The starting design was a nanobody modelled against 40S ribosomal protein S24 from Dictyostelia, with CDR2 lying along a helix and a neighbouring stretch of the target, and CDR3 reaching in beside it.

Target: MADKSAVVVRTKKIMVNPLLARKQFVVEVLHPNKDRISRADITTAVAKMHTVADAKTIFVYGLQTKFGGGKSTGFGLIYDSLDLAKRFEPKYRLARAGMHTKAVTSRKQRKEKKNRLKKGKTSKK

Starting nanobody: QVQLQESGGGLVQPGGSLRLSCAASGSTFSSLIFGWYRQAPGKQREQVATILSSGIVIYADSVKGRFTISRDNAKNTVYLQMNSLKPEDTAVYYCNAEREYSYDPATQSWGQGTQVTVSS

The predicted pose of the binder on its target:
């Protein structure tokens, strides 16, 4: 018998989208004794479930808790790399996820990534 | 550095139960992610169960509904309760720990393993 009090994350309807270099799926969270589960915790769980090396390539959106509590659903994306995520996601959505800041990008980003990876970083769009 | 020691393995008949324990020392237990992995002869090591510091649990499909991972912060111990055991569950079971925000494999800690054999 499974322990019904545990928090469980499931990913469903997994589809590979090679044009956007990502996997996409429905996220389902069963949390029978908790009011809510943070997006960060769900992202970490998805990273472990799918053996994702860099959790920054994971985006979880549209989390809504079902009436009565105990279950939440939403959507998840896993990009093939962070560079590809930054290329295909709109900048305003990346900023909402904490991955884009215009002024800091010009100064600190330059120092940190001069060490460098490069391709999308110099072209920027 | 986290040191891990597994115990509780043994020989059990099909349909039986075992409870594995993993004692952790050397770091803050409550901030770690713990997992149980297993490796059968001739196979690659596979994830069996993982428990995050948040309490989220993740199970392999092959053990879902039969195995339960848990943690006891007072005893710095992680458990794997294994019920309805099958011969295909026969393997060496390893405990694993890692820091939640580290994505560096060098920060993972592994135990030495405990043998579980399911045979009539």
């Amino acid at each position: 018998m499974a322990d019904k009090s545990a928090v469980v994350v499931r990913t469903k309807k997994i589809m590979v989208n090679p044009l956007l270099a990502r996997k996409q799926f429905v996220v389902e969270v069963l949390h029978p004794n908790k009011d809510r589960i943070s997006r960060a915790d769900i992202t970490t769980a998805v990273a472990k479930m799918h053996t994702v090396a860099d959790a920054k390539t994971i985006f979880v959106y549209g989390l809504q808790t079902k009436f009565g509590g105990g279950k939440s659903t939403g959507f998840g994306l896993i990009y093939d790399s962070l560079d590809l995520a930054k290329r295909f996601e709109p900048k305003y959505r990346l900023a909402r996820a904490g991955m884009h800041t215009k002024a800091v990008t010009s100064r600190k980003q330059r120092k940190e990534k001069k060490n460098r990876l490069k391709k999308g970083k110099t072209s920027k769009k | 550095q986290v040191q891990l020691q597994e115990s509780g393995g043994g020989l059990v008949q099909p349909g039986g139960s075992l409870r594995l324990s993993c004692a952790a020392s050397g770091s803050t237990f409550s901030s770690l992610i713990f997992g149980w992995y297993r490796q059968a002869p001739g196979k690659q090591r596979e994830q069996v169960a993982t428990i995050l510091s948040s309490g989220i649990v993740i199970y392999a499909d092959s053990v879902k509904g039969r195995f339960t991972i848990s943690r006891d912060n007072a005893k710095n111990t992680v458990y794997l309760q294994m019920n309805s055991l099958k011969p295909e569950d026969t393997a060496v079971y390893y405990c694993n720990a890692e820091r939640e925000y580290s994505y560096d494999p060098a920060t993972q800690s592994w135990g030495q393993g405990t043998q579980v054999t399911v045979s009539s």

Numbering is sequential along each chain, not an antibody scheme. All structures and binding changes here were computed, and none was checked by experiment.

In CDR2, Leu52, Ile56 and Ile58 covered target Val7, Val9, Asp41, Thr44, Ala45 and Met49 between them. The binder's Val57 paired backbones with target Val7, and its Ser54 hydrogen-bonded to the backbone of target Lys34. In CDR3, Glu98 formed a salt bridge with target Lys48, Glu100 sat near the like-charged target Asp41, and Tyr103 rested on target Ala55. Each new design was built on the best so far, the incumbent.

The binder bearing I56A was predicted to engage the target far less tightly than the incumbent. Ile56 had packed against target Val7, Val9, Asp41 and Ala45, and with alanine no reliable pose emerged. A lone methyl group was probably too little to cover that largely hydrophobic patch.

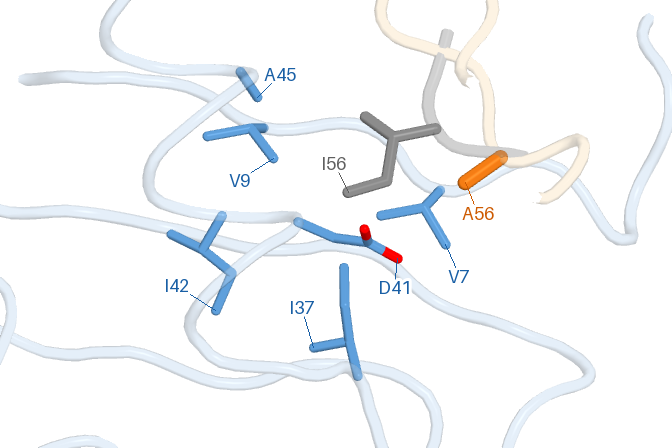
I56A near target Val7, Val9, Asp41 and Ala45, with the old side chain gray, the new one orange and target residues blue. Only one of the repeated predictions is pictured each time, with dashes for its possible hydrogen bonds; some don't hold up in repeat predictions, and the text doesn't count them.

For L52S/Y103F, the model indicated severely impaired binding. Leu52 had lain on Thr44 and Ala45 of the target helix and Tyr103 on target Ala55, but this design could not be placed with confidence. Swapping leucine for a small polar residue seemed the harsher change, though neither replacement was tested alone.

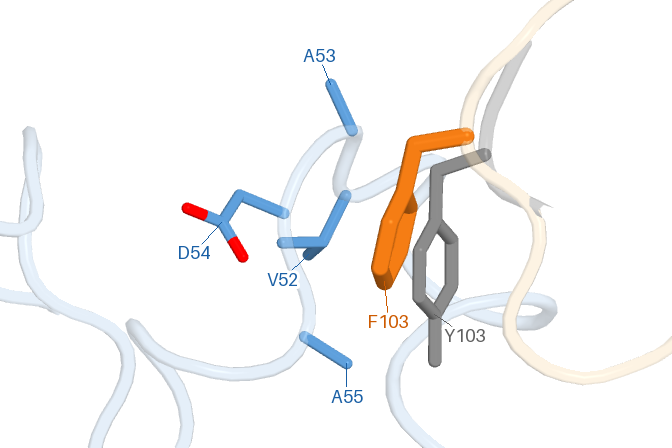
Y103F laid onto the incumbent's pose, near target Val52, Ala53 and Ala55.

The I56L/I58E design was a much weaker predicted hit than the incumbent, with no dependable pose. Glutamate put a charge where Ile58 had covered target Ala45 and Met49, which was probably costly. Leucine also moved the branch point at position 56, so either replacement could have contributed.

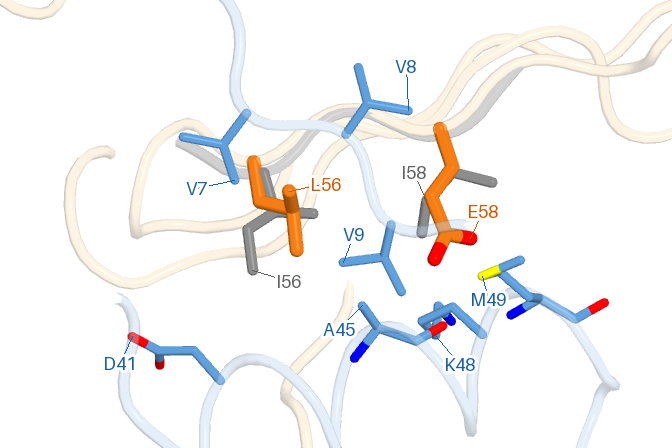
I56L/I58E laid onto the incumbent's pose, near target Val7, Val9, Ala45 and Met49.

With E98Y, the binder was expected to hold the target less tightly than the incumbent. Glu98 had paired with target Lys48, whereas the tyrosine design had no well-defined placement. Besides removing the charge, the replacement introduced a bulky, rigid ring that may have fitted poorly there.

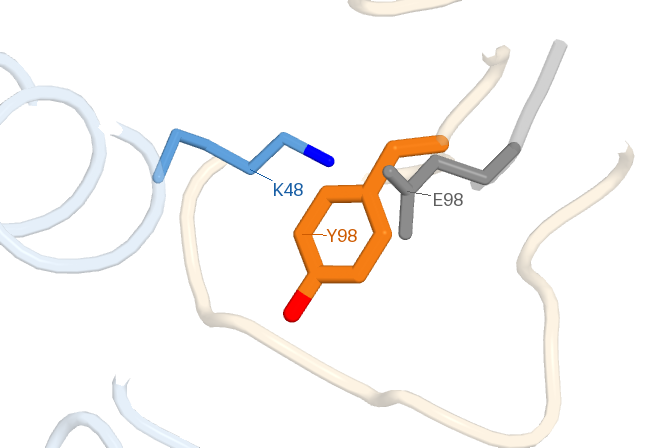
E98Y beside target Lys48.

Modelling T28D/Y103I gave improved binding. Position 28, in CDR1, made no lasting target contact before or after, while Ile103 settled on target Ala53 in place of tyrosine's contact with Ala55. The binder's Val57 gained a backbone hydrogen bond to target Val9, and its Tyr59 met target Val8, although the Ser54 bond to target Lys34 and the Ile56 contact with target Ala45 disappeared. Extended strand pairing plausibly helped, but the credit could not be divided between the replacements. Both were kept in the new incumbent.

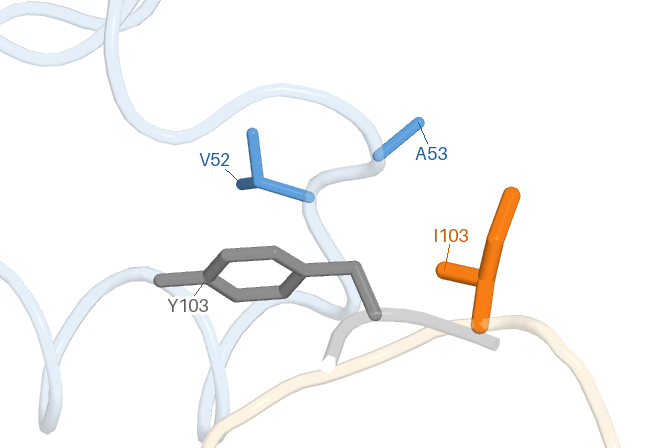
Y103I near target Val52 and Ala53, with the old binder laid onto the new pose.

I56Y/V57R came out as a far weaker hit in the prediction and yielded no trustworthy pose. Ile56 had touched target Val7, Val9 and Asp41, while Val57 paired with the target backbone and packed on its Val8. Two much larger side chains may have crowded this close strand pairing.

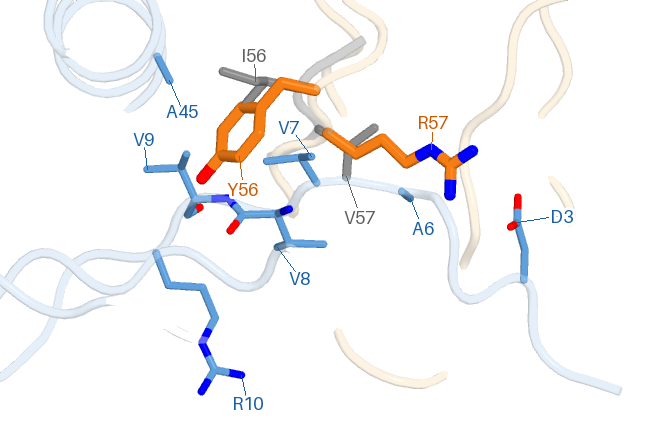
I56Y/V57R laid onto the incumbent's pose, near target Ala6 through Arg10.

The binder carrying I56G/R99D was computed to bind much less tightly than the incumbent, again without a settled pose. Arg99, in CDR3, had made no consistent target contact. Glycine removed the side chain facing target Val7, Val9 and Asp41, making it the likelier cause given the alanine result, though the charge reversal could also have mattered.

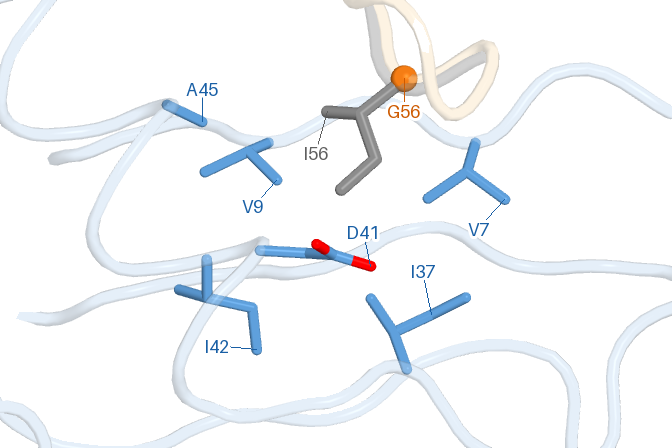
I56G laid onto the incumbent's pose, near target Val7, Val9 and Asp41.

For I56V, the model returned improved binding. Valine kept target Val7 and Asp41 but let go of Val9. The binder's Leu52 traded target Ala45 for Asp41, its Ser54 hydrogen-bonded to that aspartate, and its framework Gln47 bonded to the backbone of target Lys48. Valine retains isoleucine's strand-friendly beta branch with one carbon fewer, which perhaps let CDR2 seat more comfortably. This design became the incumbent.

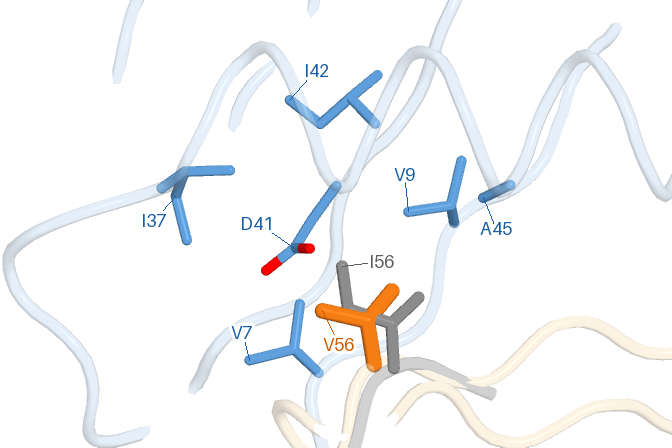
I56V near target Val7, Val9 and Asp41.

T50D/Y101E made a weaker predicted hit than the incumbent. Asp50 kept threonine's packing on target Lys48 and added a salt bridge. However, Tyr101 had packed on target Ala47, Lys48 and Val52 and hydrogen-bonded to the backbones of Ala47 and Val52, and glutamate maintained none of this. Other contacts shuffled, including loss of the bond from Ser54 to target Asp41. These losses apparently outweighed the new charge pair.

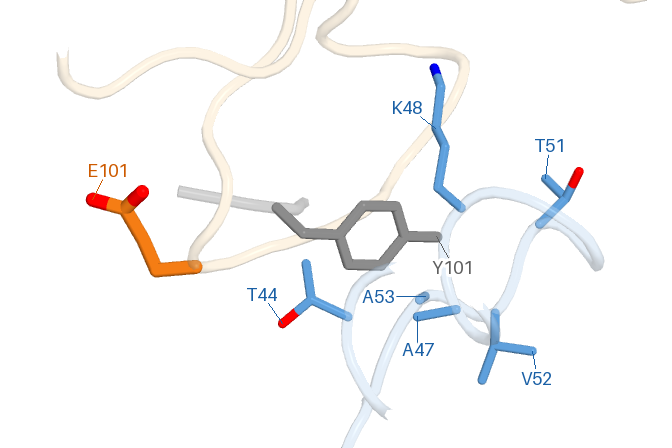
Y101E near target Ala47, Lys48 and Val52.

The binder bearing S54R was predicted to grip the target far less tightly than the incumbent. Serine's hydrogen bond to target Asp41 vanished, arginine found no stable partner, and the pose shifted. An arginine near an aspartate looks attractive on paper, but it was probably too long for this spot.

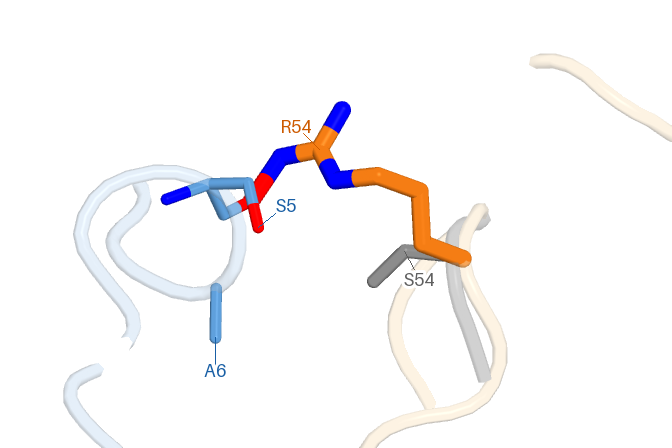
S54R near target Ser5 and Ala6, with the old binder laid onto the new pose.

The calculation for T50D/I58W showed greatly impaired binding and no convincing pose. Thr50 had leaned on target Lys48, and Ile58 had nestled among target Val9, Ala45, Lys48 and Met49. Asp50 had been compatible with a defined pose earlier, so tryptophan's bulk was the stronger suspect.

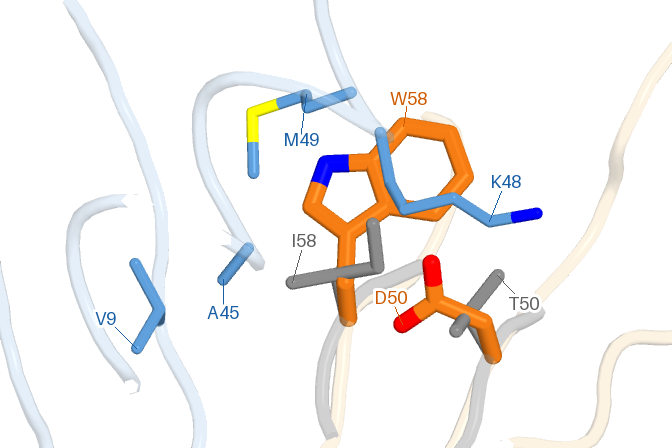
T50D/I58W laid onto the incumbent's pose, near target Val9, Ala45, Lys48 and Met49.

E98M was a comparable hit to the incumbent in the model and was not carried forward. Methionine gave up the salt bridge and only grazed target Lys48, but the binder's Gln47 and Thr50 gained hydrogen bonds to that lysine and may have compensated. The charge thus looked dispensable, suggesting that tyrosine's earlier trouble lay in its shape.

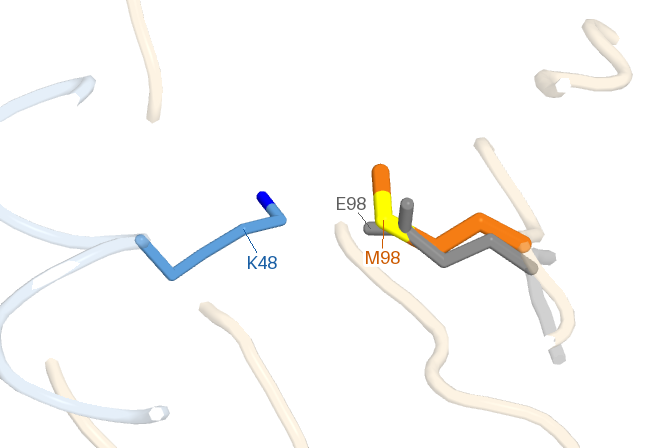
E98M beside target Lys48.

With V57A/T107G, predicted binding was far looser than the incumbent's. Ala57 preserved the backbone bonds to target Val7 and Val9 but lost valine's packing on target Ala6 and Val8. Position 107, in CDR3, had no regular contact either way. Backbone pairing may need side-chain support here, although glycine could also have loosened CDR3.

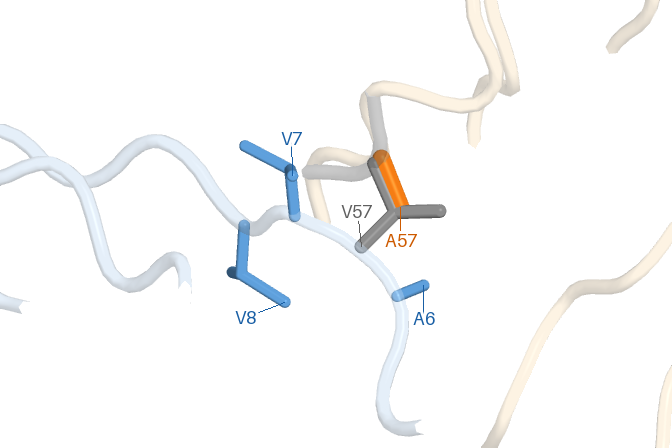
V57A near target Ala6, Val7 and Val8.

Modelling G55S/Y101G indicated impaired binding. Position 55 just brushed target Ala6 and Val7 as either residue. Gly101 lost all of tyrosine's contacts, the binder's Ile103 left target Ala53, and its Glu100 ended up near the like-charged target Asp41. As with the glutamate design, removing Tyr101 was the likeliest explanation, though it was never isolated.

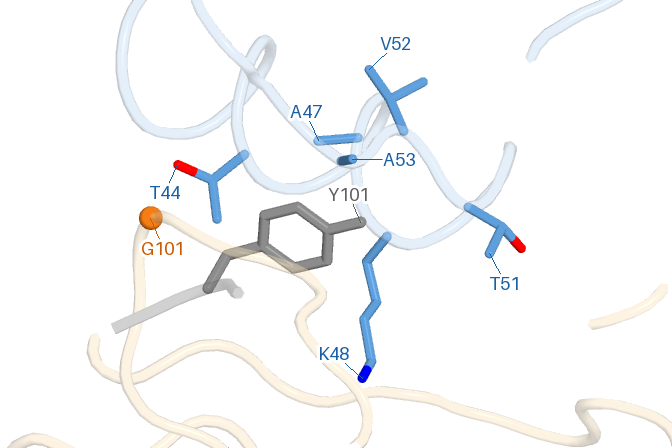
Y101G near target Ala47, Lys48 and Val52.

I58R/Y59F was a much weaker predicted hit than the incumbent and could not be positioned reliably. Phenylalanine only removed a hydroxyl from the ring that had touched target Val8. Arginine brought a long, charged side chain into the mostly hydrophobic site between target Val9, Ala45 and Met49, beside the positive Lys48, and probably did more harm.

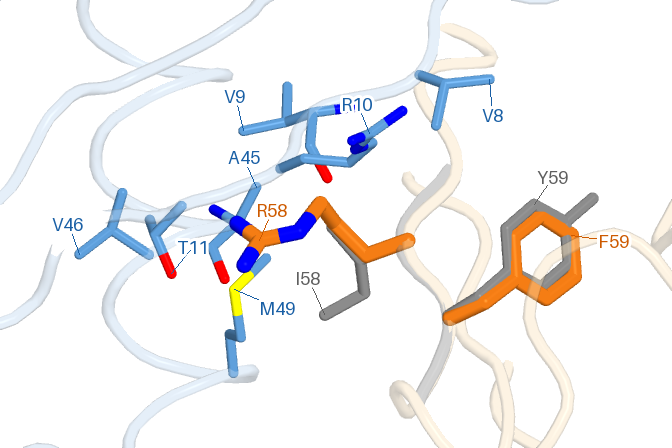
I58R/Y59F laid onto the incumbent's pose, near target Val8, Val9, Ala45 and Met49.

The best design overall was T28D/I56V/Y103I, predicted to bind far better than the start, with moderate confidence in its interface.

Final nanobody: QVQLQESGGGLVQPGGSLRLSCAASGSDFSSLIFGWYRQAPGKQREQVATILSSGVVIYADSVKGRFTISRDNAKNTVYLQMNSLKPEDTAVYYCNAEREYSIDPATQSWGQGTQVTVSS

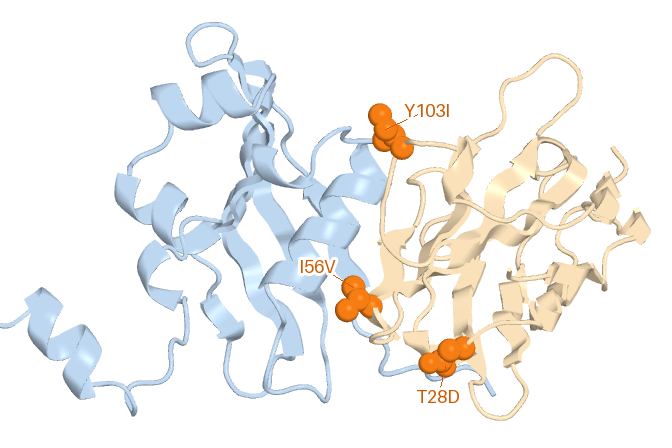
The final complex, with the target pale blue, the binder pale orange and side chains that differ from the start as orange spheres.

The predictions favor a binder whose CDR2 pairs with the target backbone at Val7 and Val9, using compact, beta-branched hydrophobic side chains. That means valine at 56, valine at 57 over target Ala6 and Val8, and isoleucine at 58 between the target's strand and helix. Along the helix, they favor keeping the binder's Leu52 on target Asp41 and Thr44, and a small hydrogen-bond donor at 54 for Asp41. In CDR3, they favor Tyr101, which both packs and bonds to the target backbone, with Ile103 on target Thr51 and Ala53. Target Lys48 is best surrounded by polar partners, here the binder's Tyr37, Gln47, Thr50 and Glu98, though the salt bridge itself appears optional.

The modelled results argue against tiny, bulky or charged side chains at binder positions 56 to 58, arginine at 54, tyrosine at 98, and losing Tyr101. Much of that evidence came from paired replacements, so the single changes at 54, 56 and 98 are the firmest guides.